# Reading a nanobody interface with human 2B4

The starting design was a 125-residue nanobody modelled against an Ig-like domain of human natural killer cell receptor 2B4. All structures and effects on binding described here were computed, not measured.

Target sequence: PDKVEKPRLQGQGKILDRGRCQVALSCLVSRDGNVSYAWYRGSKLIQTAGNLTYLDEEVDINGTHTYTCNVSNPVSWESHTLNLT

Starting binder sequence: EVQLVESGGGLVQPGGSLRLSCAASRFSSSLHLMYWVRQAPGKGLEWVSEISSLFDTIKYPDSVKGRFTISRDNAKNTLYLQMNSLRPEDTAVYYCAASPGLIEGEYSWDGLHYRGQGTLVTVSS

Predicted starting complex, target first:
């Protein structure tokens, strides 16, 4: 298979109330065959079930939050990262 | 810079209807999420509706689902909230908000959204 394309990472964030926020992210490649998706908050793998191209989290506004989408196939991988501070 | 101005609040009886408007100085291509929040007296903010052109979605919490309808008119740079079957617990200051799209990079939570100054809705006999 070909080397995987760098994924499109897009999203939105909103303030829910004092101290709580919601972030929603989408991570996709245009060619969808034989790819695997993984999400990380910092170095920690998150969410191993459900729709892996989409992440929806409530987070504490008082921290730094780093989200990485990793897309891989048998021969390559690419990633995108978003930092919220 | 985006400025948001809410209008349409007022006094209405329980069971009544009201339509709120939010005029934006400009809908840019980067303002994909628009939403309404409200603050009842002595309470924190509560999200009550959102419309996202990024995910092509409209969402409501259970407390207003079926009674409130969000819409936007891009030609008029205006966001609307149609509120039907109003209840006394819907009494609040209602704020319009908009958030830029997120792409790879670094963002500040404090710089992530724009909010108007609010419009008061009172539901009372």
């Amino acid at each position: 298979p070909d080397k995987v394309e760098k994924p499109r990472l897009q999203g939105q964030g909103k303030i829910l109330d004092r101290g709580r926020c919601q972030v929603a992210l989408s991570c996709l490649v245009s060619r969808d065959g034989n790819v695997s998706y993984a999400w990380y908050r910092g170095s920690k793998l998150i969410q191993t079930a459900g729709n892996l191209t989409y992440l929806d989290e409530e987070v504490d506004i008082n921290g730094t939050h780093t989200y990485t989408c990793n897309v891989s196939n048998p021969v390559s991988w690419e990633s995108h990262t978003l930092n919220l501070t | 810079e985006v400025q948001l101005v809410e209008s349409g609040g007022g006094l209405v009886q329980p069971g009544g209807s009201l339509r709120l408007s939010c005029a934006a100085s400009r809908f840019s291509s980067s303002l994909h999420l628009m939403y309404w929040v409200r603050q009842a007296p002595g309470k924190g903010l509560e999200w009550v509706s959102e419309i996202s052109s990024l995910f092509d979605t409209i969402k409501y919490p259970d407390s207003v689902k079926g009674r409130f309808t969000i819409s936007r008119d891009n030609a008029k740079n205006t966001l609307y909230l149609q509120m039907n079957s109003l209840r006394p617990e819907d009494t609040a200051v209602y704020y319009c908000a908009a958030s830029p799209g997120l792409i790879e990079g670094e963002y500040s939570w404090d710089g992530l959204h724009y909010r108007g100054q609010g419009t008061l809705v009172t539901v009372s006999s």

Numbering runs sequentially along each chain, not by an antibody scheme. The binder's CDR3 made backbone hydrogen bonds with target strand residues Gly11, Thr81 and Asn83, while its Trp109 lay against target Cys21, Val59, Ile61 and Leu84. Binder Leu33, Tyr35, Trp47 and Glu50 surrounded target Lys14. Each variant was compared with its parent sequence, the best design up to that point.

## 1. p.Glu50Pro/p.Ile103Thr

Binder Glu50 in CDR2 formed a salt bridge with target Lys14, and Ile103 in CDR3 grazed target Leu9 and Leu82. With both substitutions, binding would probably be severely compromised. No reliable pose emerged. Losing the charge pair or straining the backbone could explain this, although neither substitution was isolated.

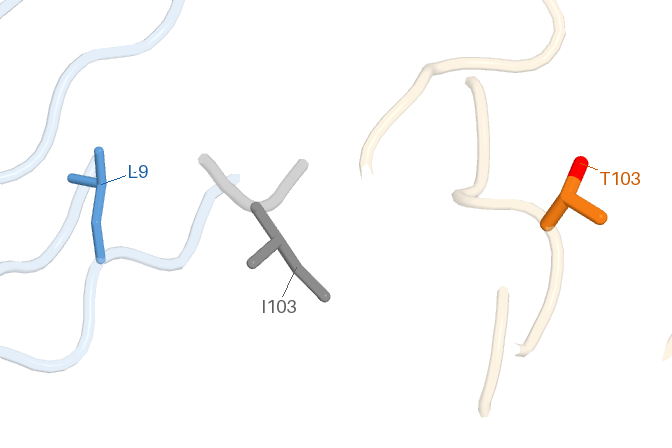
The p.Ile103Thr site is overlaid on the parent pose, with the old side chain gray, the new one orange and target Leu9 blue. These views use one predicted model apiece and draw its polar contacts as dashes; some don't hold up in repeat predictions, and the text doesn't count them.

## 2. p.Glu104His

Binder Glu104 in CDR3 rested against target His80 and hydrogen-bonded to it. The binder bearing histidine was predicted to engage the target far less tightly than the parent sequence. Its placement was uncertain; perhaps the ring fitted poorly or the negative charge mattered.

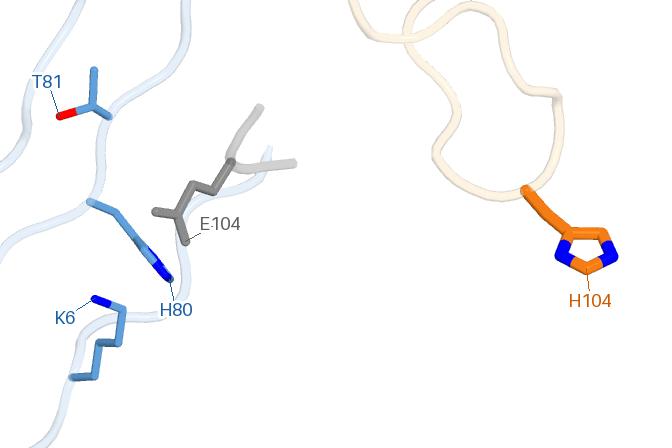
The p.Glu104His site is overlaid on the parent pose beside target Lys6, His80 and Thr81.

## 3. p.Phe55Tyr

Binder Phe55 in CDR2 lay across target Gln12, Ala24, Ser26 and Tyr54. The predicted effect of tyrosine was to weaken binding. No dependable pose resulted, but the added hydroxyl may have lacked room or a polar partner.

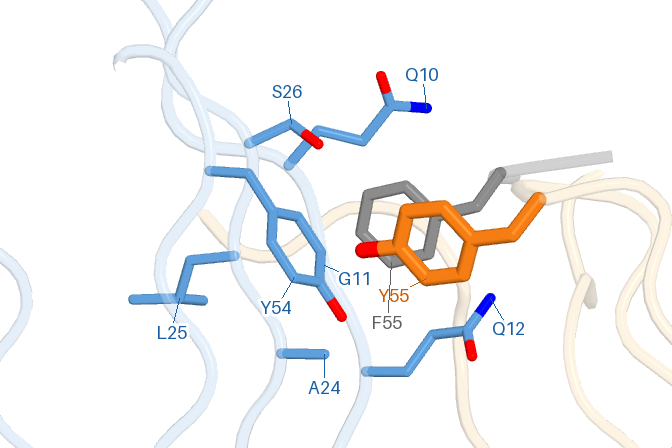
The p.Phe55Tyr site appears with target Gln12, Ala24, Ser26 and Tyr54.

## 4. p.Leu33Met/p.Phe55Trp

Binder Leu33 in CDR1 touched target Gln12 and Lys14, next to the patch covered by binder Phe55. If both were replaced, binding would probably be compromised. The complex could not be modelled confidently. Tryptophan's bulk or methionine's flexibility could have been responsible.

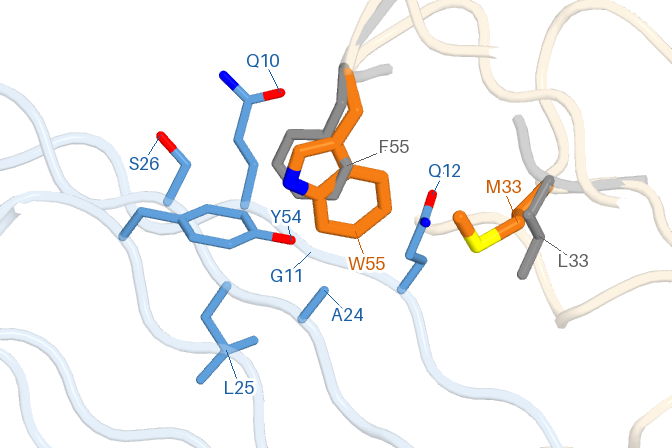
The p.Leu33Met/p.Phe55Trp variant is overlaid on the parent pose near target Gln12, Ala24 and Tyr54.

## 5. p.Leu33Tyr/p.Glu50Leu

Binder Leu33 and Glu50 both contacted target Lys14. This variant was expected to bind much less tightly than the parent sequence, and it had no trustworthy pose. As in variant 1, the lysine's acidic partner was gone, though a second substitution again clouded the inference.

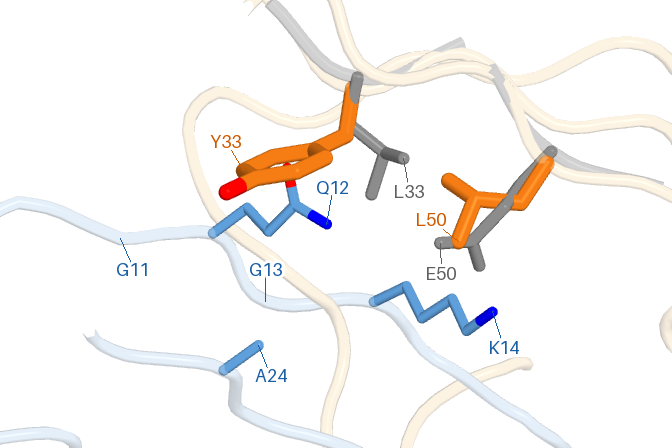
The p.Leu33Tyr/p.Glu50Leu variant is overlaid on the parent pose near target Gln12 and Lys14.

## 6. p.Gly101Pro

Binder Gly101 in CDR3 only brushed target Gly11. Proline left predicted binding about as it was and was not retained. The faint contact persisted, suggesting that this position did not need glycine's flexibility.

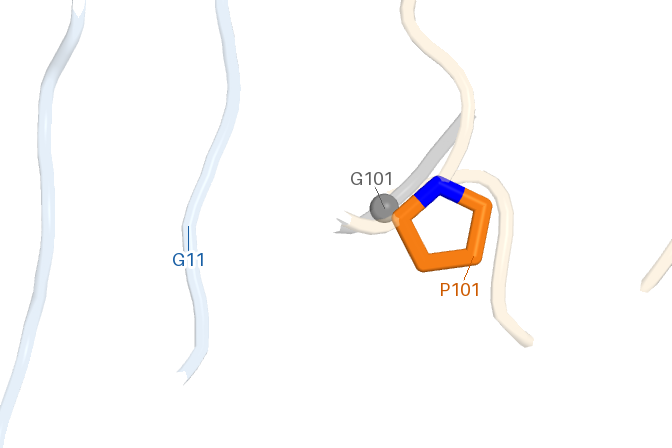
The p.Gly101Pro site appears beside target Gly11.

## 7. p.His32Pro

Binder His32 in CDR1 had no consistent target contact. With proline there, binding would probably be improved, and this variant became the parent sequence. Pro32 also lacked a steady contact, but binder Trp109 gained a backbone hydrogen bond with target Thr85. Proline restricts backbone rotation, so it may have acted indirectly by steadying CDR1.

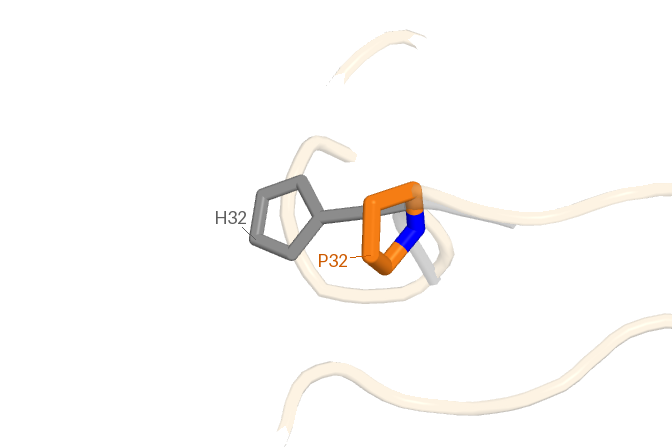
The p.His32Pro site has no target residue near enough to draw.

## 8. p.Gly101Leu

Binder Gly101 offered no side chain to nearby target Gly11. The binder bearing leucine was predicted to engage the target more tightly, and it became the parent sequence. Leu101 lightly touched target Gln10 and Gly11, while the bond from binder Trp109 to target Thr85 disappeared. Since proline had been neutral here, leucine's reach seemed a likelier explanation than stiffening.

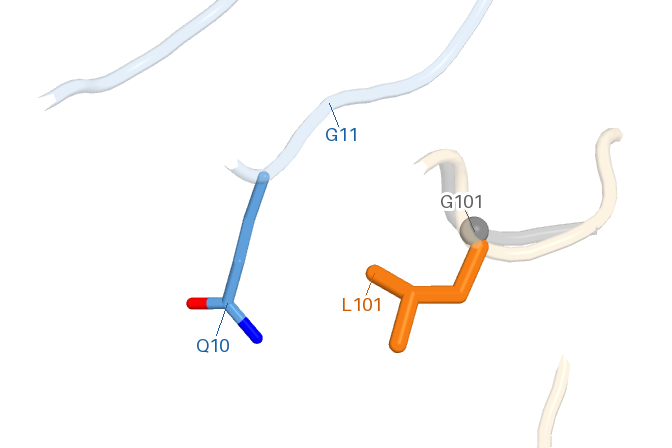
The p.Gly101Leu site appears with target Gln10 and Gly11.

## 9. p.Ile103Glu/p.Leu112Gln

In the binder's CDR3, Ile103 skimmed target Leu9 and Leu82, and Leu112 leaned on target Leu84. Together the substitutions strengthened predicted binding, and both were carried forward.

Glu103 kept the same marginal contacts, whereas Gln112 made no steady ones. Binder Leu101 settled against target Gln10, and binder Trp109 traded packing against target Leu84 and Thr85 for Gly13 and Ile15. The loop may have seated more favorably, but neither substitution could be credited alone.

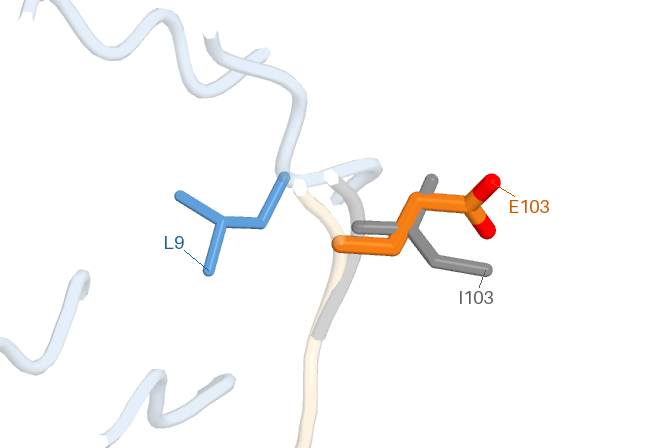
The p.Ile103Glu site appears beside target Leu9.

## 10. p.Gly105Ala

Binder Gly105 in CDR3 made backbone hydrogen bonds with target Thr81 and Asn83. If alanine were introduced, binding would probably be little changed, so the parent sequence stood. Ala105 kept only the Asn83 bond, and binder Glu104 lost its contacts with target His80. Those contacts thus seemed dispensable here, making their loss an incomplete explanation for variant 2.

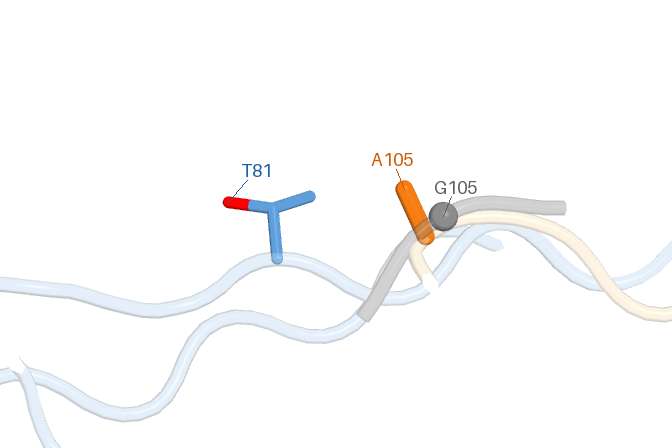
The p.Gly105Ala site appears beside target Thr81.

## 11. p.Leu101Tyr/p.Glu104Thr

Binder Leu101 contacted target Gln10, while binder Glu104 met target His80 and Thr81. The variant was computed to bind far less tightly than the parent sequence. With no convincing pose, crowding by tyrosine could not be distinguished from an effect of losing glutamate.

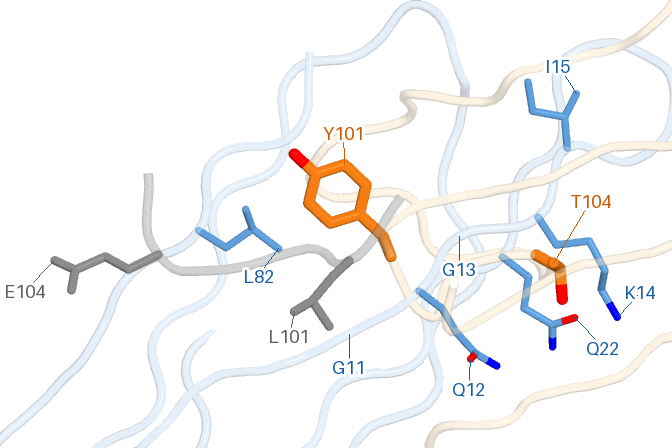
The p.Leu101Tyr/p.Glu104Thr variant is overlaid on the parent pose with target Gly11, Gln12 and Leu82.

## 12. p.Ser99Asn

Binder Ser99 in CDR3 fitted against target Gln12 and Gly13, hydrogen-bonding to the Gly13 backbone. Asparagine greatly weakened predicted binding. It still touched Gly13 but lost the hydrogen bond and the Gln12 contact, and binder Leu101 left target Gln10. New contacts with target Leu84 and Val23 apparently did not compensate. The longer amide probably could not reproduce serine's close approach.

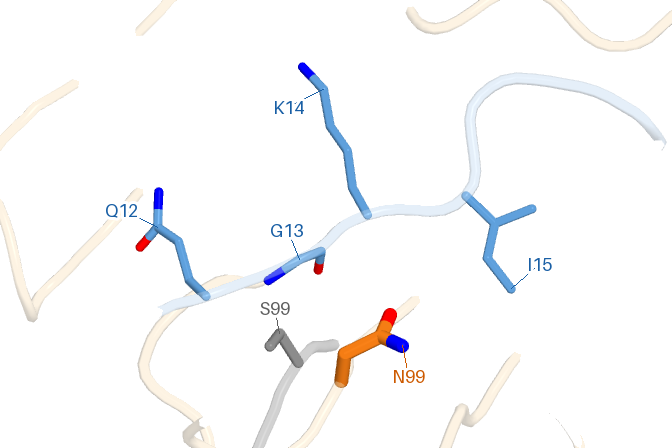
The p.Ser99Asn site appears with target Gln12, Gly13 and Lys14.

## 13. p.Pro32Gly

Binder Pro32 now lay just within reach of target Gly11 and Gln12. With glycine instead, binding would probably be badly compromised. Gly32 had no stable contact, and binder Ser99 stopped touching target Gln12. These small changes hardly explained the drop, but a looser CDR1 would fit the inference from variant 7.

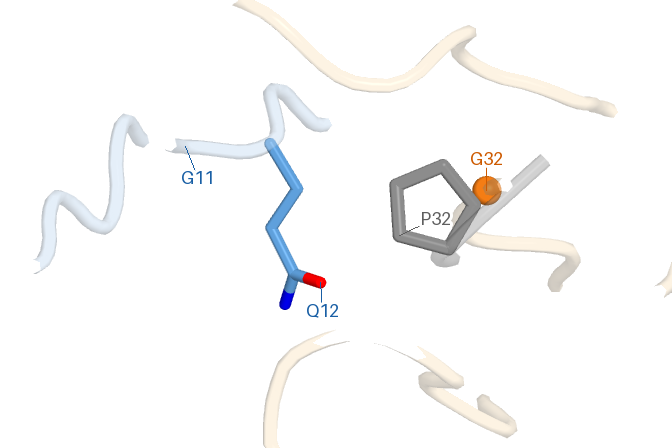
The p.Pro32Gly site appears with target Gly11 and Gln12.

## 14. p.Glu104Thr/p.Gly105Phe

Binder Glu104 hydrogen-bonded to target His80, and binder Gly105 to target Thr81 and Asn83. The binder bearing both substitutions was predicted to hold the target less tightly than the parent sequence. Thr104 merely grazed target Thr81 and Leu82, and Phe105 kept only the Asn83 bond. Variant 10 had tolerated similar losses, so lost charge or added bulk may have mattered more.

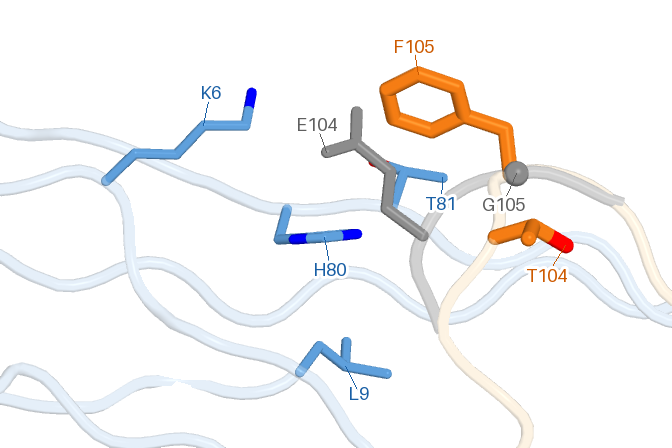
The p.Glu104Thr/p.Gly105Phe sites appear with target Lys6, Leu9, His80 and Thr81.

## 15. p.Ser99Arg/p.Gly105Val

Binder Ser99 and Gly105 both bonded to target backbone, the former at Gly13 and the latter at Thr81 and Asn83. The substitutions sharply weakened modelled binding. No credible pose remained. Arginine may have been too large for position 99, although branched valine could also have disturbed backbone pairing.

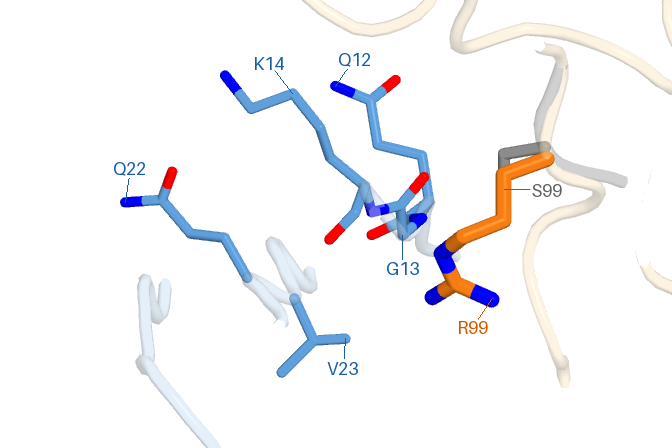
The p.Ser99Arg site is overlaid on the parent pose near target Gln12, Gly13 and Lys14.

## 16. p.Tyr35Arg

Binder Tyr35 in CDR1 lay against target Lys14 and hydrogen-bonded to the backbone of target Ile15. If arginine replaced it, binding would probably be greatly compromised. The pose was unresolved, but a positive charge beside the lysine was plausibly repulsive.

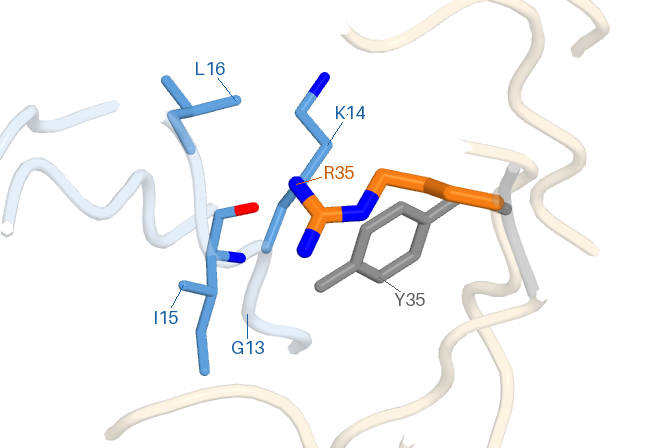
The p.Tyr35Arg site is overlaid on the parent pose near target Lys14 and Ile15.

## 17. p.Tyr35Trp/p.Phe55Asn

Binder Tyr35 met target Lys14 and Ile15, while binder Phe55 covered target Gln12, Ala24, Ser26 and Tyr54. This variant was expected to bind far less tightly than the parent sequence.

Trp35 retained the Lys14 contact without the Ile15 bond, and Asn55 reached only Tyr54, adding a hydrogen bond there. Binder Trp47 and Ser99 lost packing, while binder Leu54 and Trp109 gained some. Either substitution could have spoiled the fit.

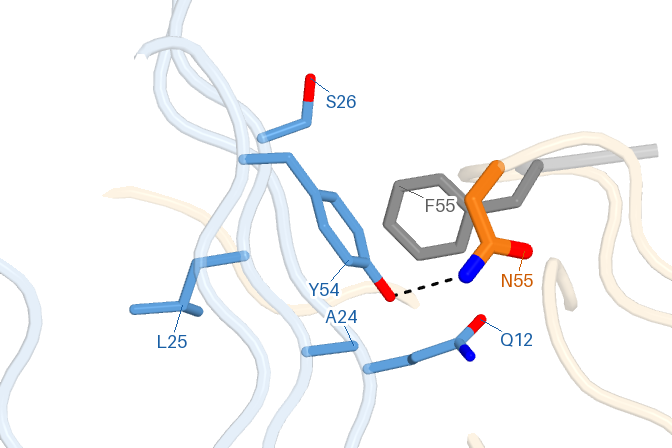
The p.Phe55Asn site appears with target Gln12, Ala24, Ser26 and Tyr54.

## The resulting design

Variant 9 was best overall, carrying p.His32Pro/p.Gly101Leu/p.Ile103Glu/p.Leu112Gln. Its predicted binding was far better than that of the starting design, and its interface was modelled with moderate confidence.

Final binder sequence: EVQLVESGGGLVQPGGSLRLSCAASRFSSSLPLMYWVRQAPGKGLEWVSEISSLFDTIKYPDSVKGRFTISRDNAKNTLYLQMNSLRPEDTAVYYCAASPLLEEGEYSWDGQHYRGQGTLVTVSS

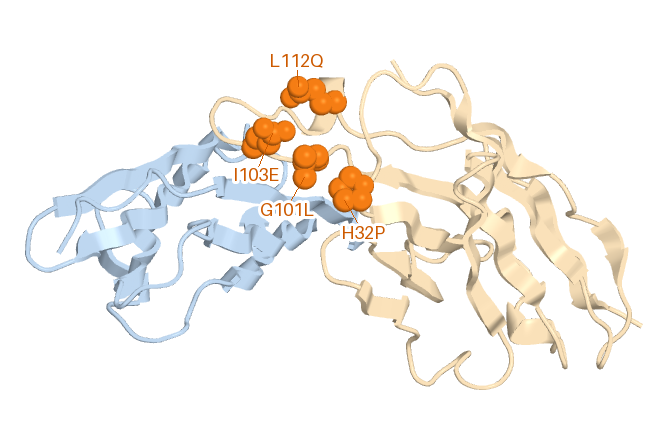
The final complex shows the target in pale blue, the binder in pale orange and the substituted side chains as orange spheres.

## What this target wants from a binder

The predictions favored a CDR3 paired with the target's backbone, with a small serine at binder position 99 and glycine or alanine at 105. Around target Lys14 they favored binder Tyr35 and, on evidence from paired substitutions only, aliphatic Leu33 and acidic Glu50. Phenylalanine at binder position 55 best suited the patch around target Ala24, and glutamate was preferred at binder position 104. Binder Leu102, Tyr107 and Trp109 supplied hydrophobic packing but were never varied.

At the binder's margins, the predictions favored rigid Pro32, leucine at 101 and the polar pair Glu103 and Gln112. They argued against glycine at 32, arginine at 35, tyrosine at 55, histidine at 104 and larger side chains at 99.